Mutating a helical minibinder against an AAA family ATPase

The target is an AAA family ATPase, or possibly one domain of it.

Target sequence: MIIEEVSPGQKALYELATNANGEPELTISVNDQSITVNLAEKEQDVEVLVDISLGEGGTLIEGIGKWYVATIIIPPRTYHMVDTGQVNENGEPIMVPEADHVNPDNIKLCLWGLPEATVPTEGGSL

Starting minibinder: SAKEEIAELEQFIKVLEFKLKLFEAKGMSSQTIKQAKEKIEKIKEYLEEYKNPPEFEPQLEFLKELKKEFQKLIKKAEQ

Predicted starting complex, target first:
Amino acid sequence: MIIEEVSPGQKALYELATNANGEPELTISVNDQSITVNLAEKEQDVEVLVDISLGEGGTLIEGIGKWYVATIIIPPRTYHMVDTGQVNENGEPIMVPEADHVNPDNIKLCLWGLPEATVPTEGGSL
Amino acid sequence: SAKEEIAELEQFIKVLEFKLKLFEAKGMSSQTIKQAKEKIEKIKEYLEEYKNPPEFEPQLEFLKELKKEFQKLIKKAEQ
Repeated sequence: MIIEEVSPGQKALYELATNANGEPELTISVNDQSITVNLAEKEQDVEVLVDISLGEGGTLIEGIGKWYVATIIIPPRTYHMVDTGQVNENGEPIMVPEADHVNPDNIKLCLWGLPEATVPTEGGSL
Repeated sequence: SAKEEIAELEQFIKVLEFKLKLFEAKGMSSQTIKQAKEKIEKIKEYLEEYKNPPEFEPQLEFLKELKKEFQKLIKKAEQ
């Protein structure tokens, strides 16, 4: 995964993991809130941007909000050819496209600086 | 507070500039990019006036309306 810090300040925490289905999941965390994005579910035949923001009341949300936290850039789906084991009328192998698995190395995570009031403080009492 | 809203607008300007680079790389029309850049410069100008206040306070509400308009345009462009 390619990390780019696009503005100064403390950043959200992030964790890339593999789910039970073998799919990469990206978790973005701010204080005691987190959002998990399934990158395989988001992938399409075009580039996909997933914004993570702070919304009203400082709630961490997926989408456009009051303060941008992260932008996940998912490249277009890629394909490889698979031999069906059959041949056409000319005796040539019949090939079909199969989607490649999402490669986490090609995901770009852009991190925005958090608001100063959101940055964790020591002691954390309230 | 006005301080927090100014900081949100300043971040949004950086978000706009970042996303415009992505949209330009994807082939968004040069006319649309030019209009967006011109609106960004107006936002920066009004924001600077608000931070060093002239006698007029309603500019913050106008800047918040412009931010909402740009957020709608970004949402459309990413679809």

All structures and binding effects described here are computed, and none has been measured.

The first candidate carries Lys75Arg in helix 3 of the binder, where the lysine only grazes target Ile64. The mutation is predicted to be neutral, and the starting design remains the current lead. Arginine rests more fully against Ile64, but the added contact seems to be worth little.

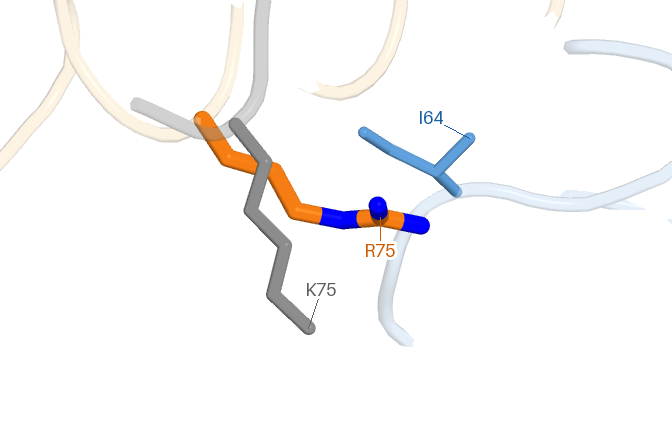
Lys75Arg beside target Ile64, with the old side chain in gray, the new one in orange and the target in blue. The close-ups each come from a single predicted structure, whose polar contacts are dashed; the text goes by what most predictions agree on, which may be fewer bonds.

Gln11Phe/Phe12Met/Leu22Ile alters three positions in helix 1. Gln11 lies against target Trp67 and Tyr68 and hydrogen-bonds to the Tyr68 backbone, while Phe12 contacts target Tyr68 and Leu22 contacts target Ile73. The combination is computed to be strongly unfavorable and is dropped. No reliable binding mode emerges. Phenylalanine cannot make the side-chain hydrogen bond of Gln11, which is a plausible cause, although the three effects cannot be separated.

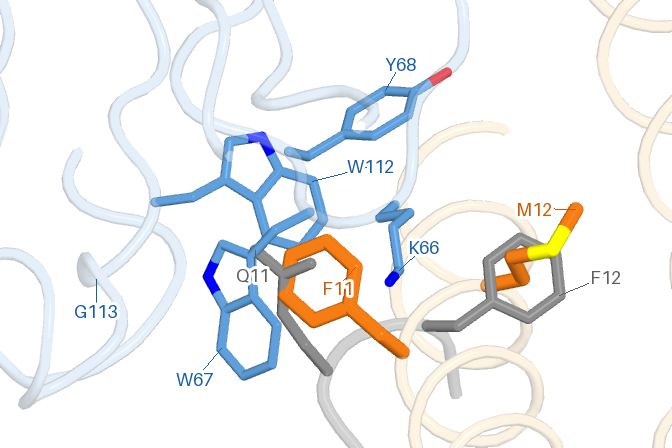
Gln11Phe and Phe12Met near target Lys66, Trp67, Tyr68 and Trp112.

Phe23Tyr adds a hydroxyl to a helix 1 residue that has no persistent contact with the target. It is predicted to be beneficial, and this candidate becomes the current lead. The tyrosine also stays clear of the target, so the contacts do not explain the gain.

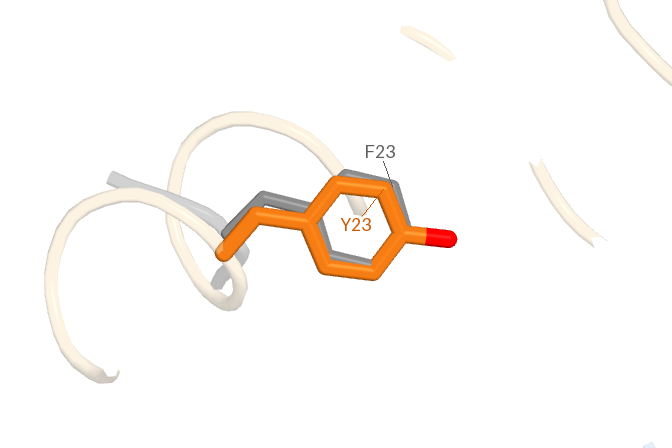
Phe23Tyr, with no target residue close enough to be drawn.

In Lys3Tyr/Leu22Ile, both sites belong to helix 1. Lys3 has no regular partner on the target, and Leu22, in the current lead, only brushes target Leu49 and Ile73. The pair is computed to be favorable and is carried forward. Tyr3 makes no stable contact at this stage, and Ile22 lightly touches target Glu47, Leu49 and Ile73, so neither clearly accounts for the gain. Isoleucine is evidently tolerated here, which suggests that the earlier triple mutant suffered from its changes at positions 11 or 12.

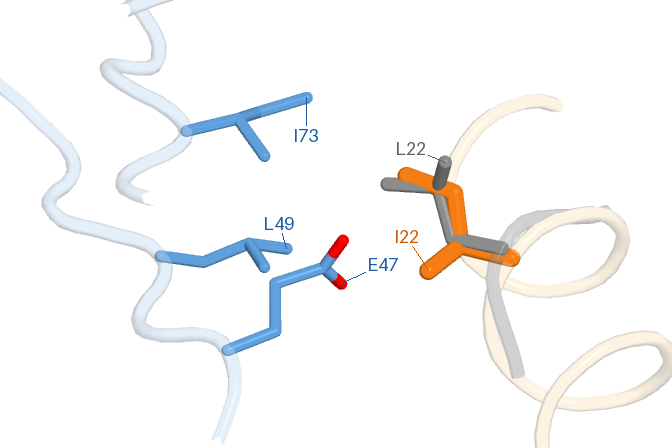
Leu22Ile among target Glu47, Leu49 and Ile73.

Glu78Arg reverses a charge near the end of helix 3, where the glutamate leans on target Leu49 and sits close to the similarly charged target Asp51. The reversal is predicted to be deleterious and is not kept. Arg78 does form a salt bridge with Asp51, while binder Ile22 settles against target Leu49 and binder Lys26 hydrogen-bonds to the backbone of target Glu47. Residue 78 no longer rests on Leu49, but the contacts otherwise offer little reason for the decline.

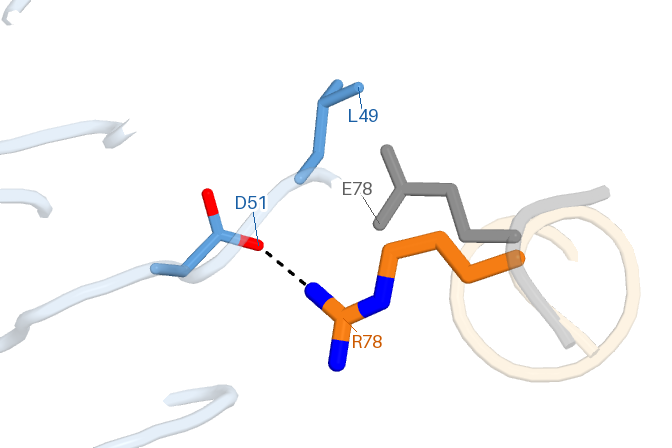
Glu78Arg beside target Leu49 and Asp51.

The next candidate is Gln11Asn/Lys14Ser/Pro53Gln. Gln11 holds its contacts with target Trp67 and Tyr68, Lys14 in helix 1 just reaches target Trp112, and Pro53 lies in a loop without lasting target contact. Together the mutations are computed to be favorable, and all three enter the current lead. Asn11 keeps the Trp67 contact and the hydrogen bond to the Tyr68 backbone, Ser14 hydrogen-bonds to Trp112, and Gln53 remains uninvolved. Binder Phe18 and Ile22 gain contacts with target Thr71 and Leu49, respectively, and binder Lys67 bonds to the backbone of target Lys66, although binder Phe12 leaves Tyr68. Shorter polar side chains may let helix 1 seat better against the aromatic residues, but no single mutation can be credited.

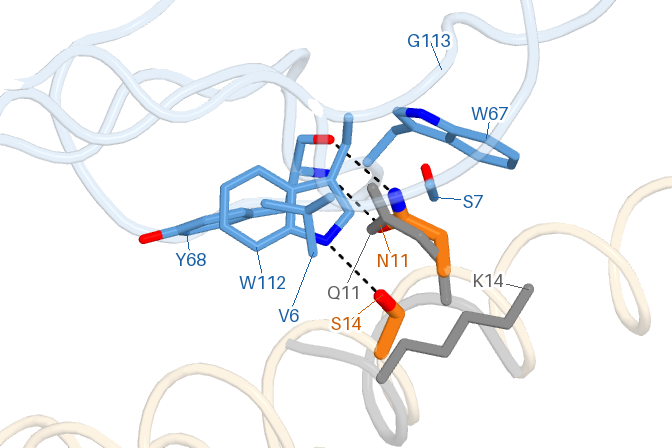
Gln11Asn and Lys14Ser near target Trp67, Tyr68 and Trp112.

Asn11Tyr/Glu78Lys replaces both the asparagine that touches target Trp67 and bonds to the Tyr68 backbone, and the glutamate near target Asp51. The predicted effect is severely deleterious, so the current lead stands. The binder cannot be placed on the target with any certainty. As with phenylalanine, an aromatic ring at position 11 may crowd the site and forfeit the backbone bond, though a positive charge at position 78 has already fared poorly and may share the responsibility.

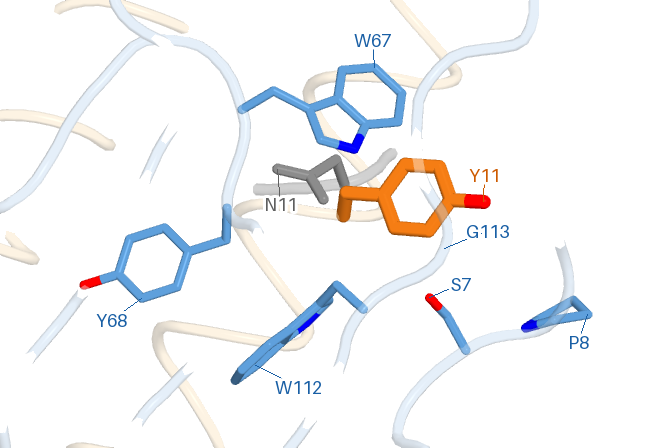
Asn11Tyr near target Ser7, Trp67, Tyr68 and Trp112.

Val15Ile/Phe18Arg changes the middle of helix 1. Val15 sits against target Tyr68 and Trp112, and Phe18 against target Val6, Thr71, Cys110 and Trp112. This candidate is computed to be highly unfavorable and is discarded. It yields no dependable model of the complex. Placing a charged arginine on a largely nonpolar patch is the likelier cause, but the extra bulk of isoleucine may contribute.

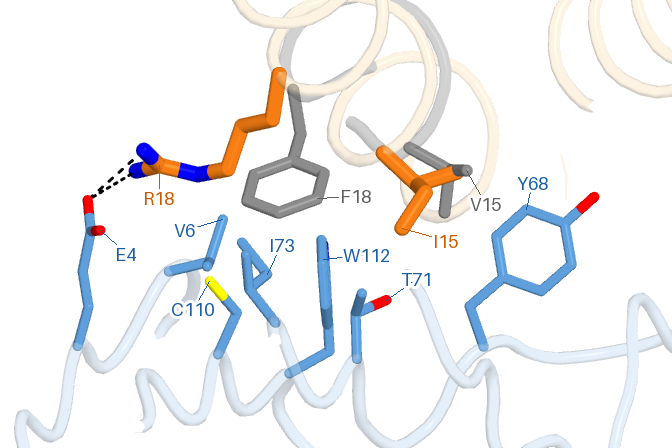
Val15Ile and Phe18Arg near target Val6, Tyr68, Thr71, Cys110 and Trp112.

Glu78Ala trims away the binder carboxylate that lies near target Asp51. The mutation is predicted to be deleterious, and the glutamate stays. Alanine makes no sustained contact with the target. Since both reversing and removing the charge are computed to cost something, the apparent repulsion is a poor guide here, and the contacts do not reveal what the glutamate provides.

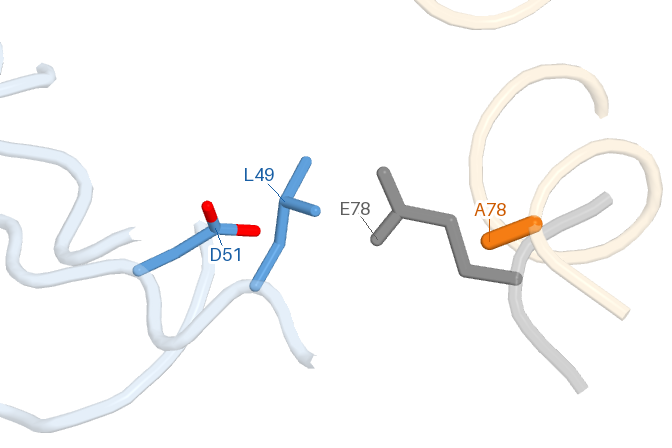
Glu78Ala beside target Leu49 and Asp51.

Gln71Lys introduces a positive charge in helix 3, where the glutamine rests on target Ile64. Its predicted effect is neutral, leaving the current lead unchanged. Lysine keeps the Ile64 contact, presumably through its aliphatic stem, although binder Lys67 loses its hydrogen bond to the backbone of target Lys66.

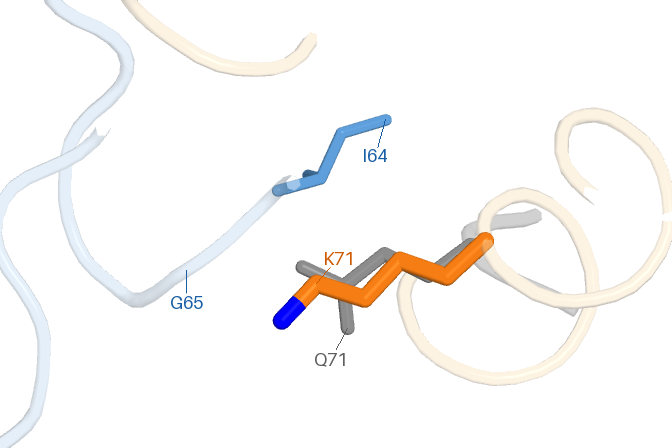
Gln71Lys beside target Ile64 and Gly65.

Gln35Glu/Glu45Gln moves a negative charge along helix 2, between two positions that do not engage the target. The exchange is computed to be favorable and gives a new current lead. Neither new residue forms a stable contact, so any benefit is probably indirect, perhaps through the charge distribution within the binder.

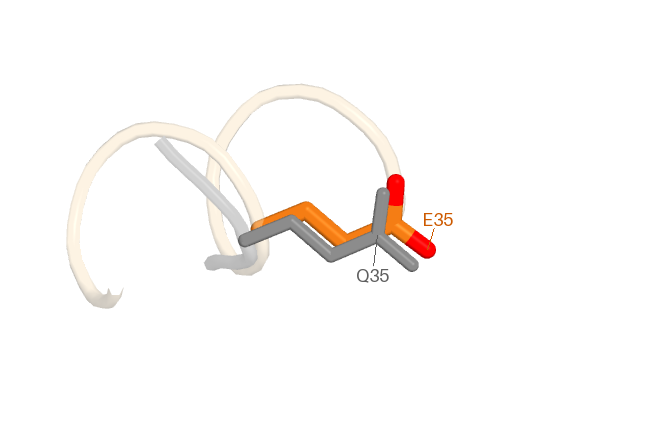
Gln35Glu, with no target residue near enough to be drawn.

Phe70His/Gln71Lys alters two neighbors in helix 3, of which Phe70 has no regular target contact and Gln71 lies against target Ile64. This pair is predicted to be deleterious and is set aside. Neither His70 nor Lys71 maintains contact with the target. Two hydrogen bonds of the current lead also disappear, one from binder Lys67 to the target Lys66 backbone and one that binder Tyr3 by now makes with target Glu116. Because Gln71Lys alone is neutral in the preceding lead, the more polar histidine may be disturbing the binder's own packing.

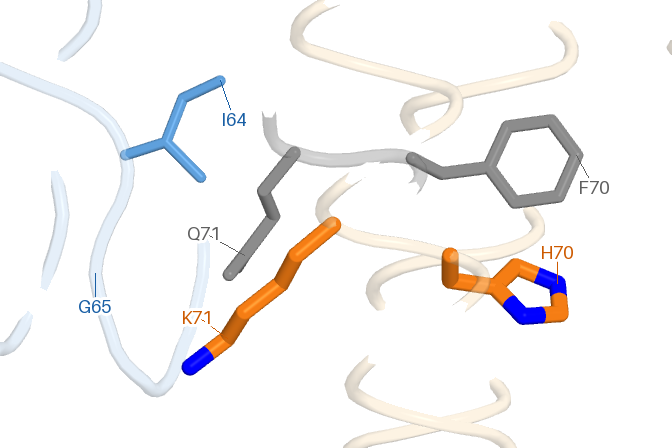
Phe70His and Gln71Lys near target Ile64 and Gly65.

Tyr46Val/Ala77Val places valines in helices 2 and 3, at sites without persistent target contacts. The result is computed to be favorable, and both mutations join the current lead. The valines do not engage the target either. A change in packing within the binder is conceivable, but the interface offers no explanation.

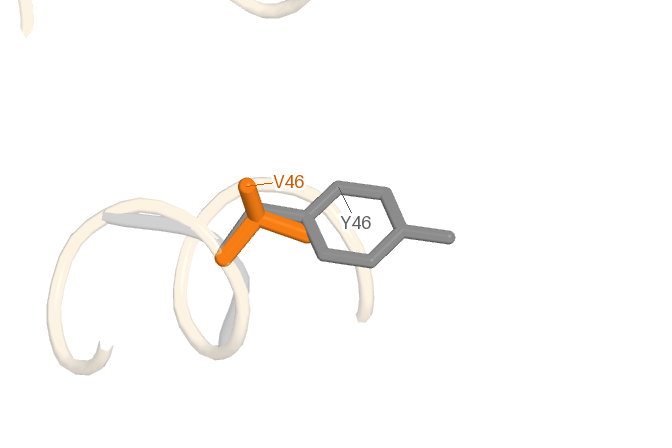
Tyr46Val, with no target residue within drawing distance.

Ser30Pro/Gln71Lys combines a change in helix 2, where Ser30 has no stable target partner, with replacement of the glutamine on target Ile64. The candidate is computed to be unfavorable and is not adopted. Pro30 makes no lasting contact, and Lys71 only skims target Ile64, Gly65 and Lys66. Binder Phe12 gains a contact with target Lys66, but the hydrogen bonds from binder Tyr3 and Lys67 are lost. The Lys67 bond is absent from all three Lys71 candidates, including the neutral one, so the decline may owe something to the proline or to the changed background.

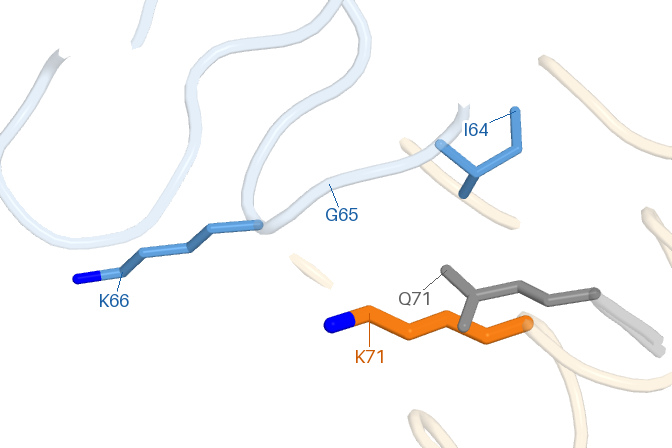
Gln71Lys near target Ile64, Gly65 and Lys66.

Ser14Phe/Lys67Arg replaces two hydrogen-bonding residues, Ser14, which pairs with target Trp112, and Lys67 in helix 3, which pairs with the backbone of target Lys66. The prediction is strongly deleterious, and the current lead is retained. Phe14 lies against target Ser7 and Pro8 instead, and Arg67 hardly reaches Lys66. Binder Glu78 regains target Leu49, while binder Tyr3 loses its bond to target Glu116. The new nonpolar contacts apparently cannot make up for the lost hydrogen bonds, though the share of each mutation is unknown.

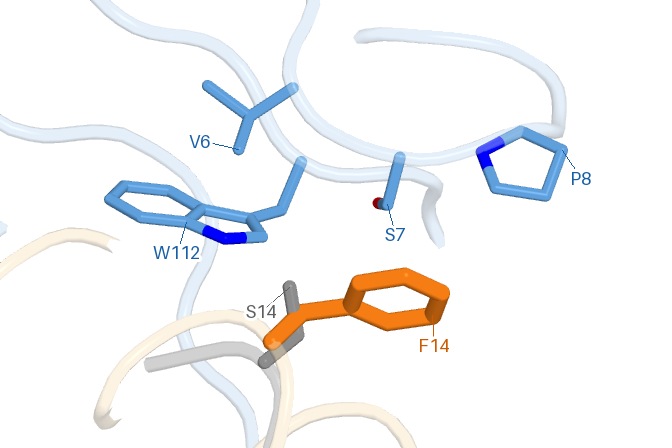
Ser14Phe near target Val6, Ser7, Pro8 and Trp112.

Glu78Ala returns in the present background, again removing the carboxylate near target Asp51. Here it is computed to be highly unfavorable, and it is rejected. Ala78 has no stable contact, and the binder loses hydrogen bonds from Tyr3 to target Glu116, from Lys19 to target Tyr68 and from Lys67 to the target Lys66 backbone. Such scattered losses suggest that the glutamate helps to position the binder as a whole, by a route the contacts do not show.

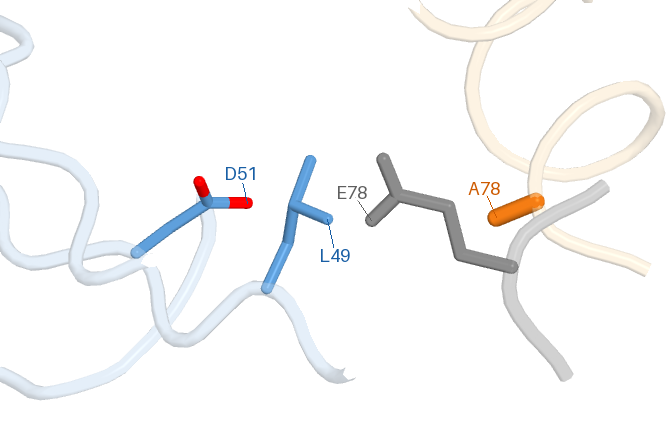
Glu78Ala with target Leu49 and Asp51.

The best design overall is the lead established by Tyr46Val/Ala77Val. It carries Lys3Tyr/Gln11Asn/Lys14Ser/Leu22Ile/Phe23Tyr/Gln35Glu/Glu45Gln/Tyr46Val/Pro53Gln/Ala77Val, is predicted to be far more favorable than the start, and has a confidently modelled interface.

Final sequence: SAYEEIAELENFISVLEFKLKIYEAKGMSSQTIKEAKEKIEKIKQVLEEYKNQPEFEPQLEFLKELKKEFQKLIKKVEQ

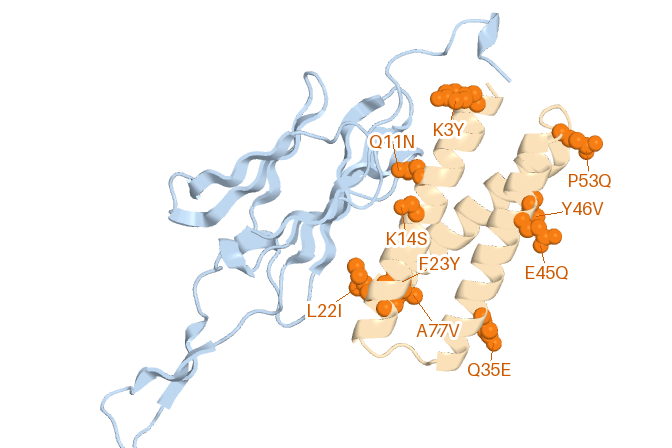
The final complex, with the target in pale blue, the binder in pale orange and the side chains that differ from the start as orange spheres.

Against this target, the predictions favor an interface carried mainly by helix 1. Its nonpolar part consists of Ala7 on target Trp67, Val15 on target Tyr68 and Trp112, Phe18 on target Val6, Thr71, Cys110 and Trp112, and Ile22 on target Leu49. Small polar side chains appear to suit positions 11 and 14, where asparagine bonds to the target Tyr68 backbone and serine to target Trp112. Binder Glu8, Lys19 and Lys26 form salt bridges with target Lys66, Asp51 and Glu47, respectively, and binder Tyr3 bonds to target Glu116, although the three salt-bridging residues are never varied. Helix 3 adds the bond from Lys67 to the target Lys66 backbone and places Gln71 and Ile74 on target Ile64.

The predictions disfavor candidates with aromatic residues at binder positions 11 or 14 or arginine at position 18, though each is seen only alongside other mutations. They favor keeping Glu78 despite its proximity to target Asp51, and show no gain from lysine at position 71 or arginine at position 75. Several computed improvements arise at positions with no stable target contact, so the rest of the binder deserves attention as well.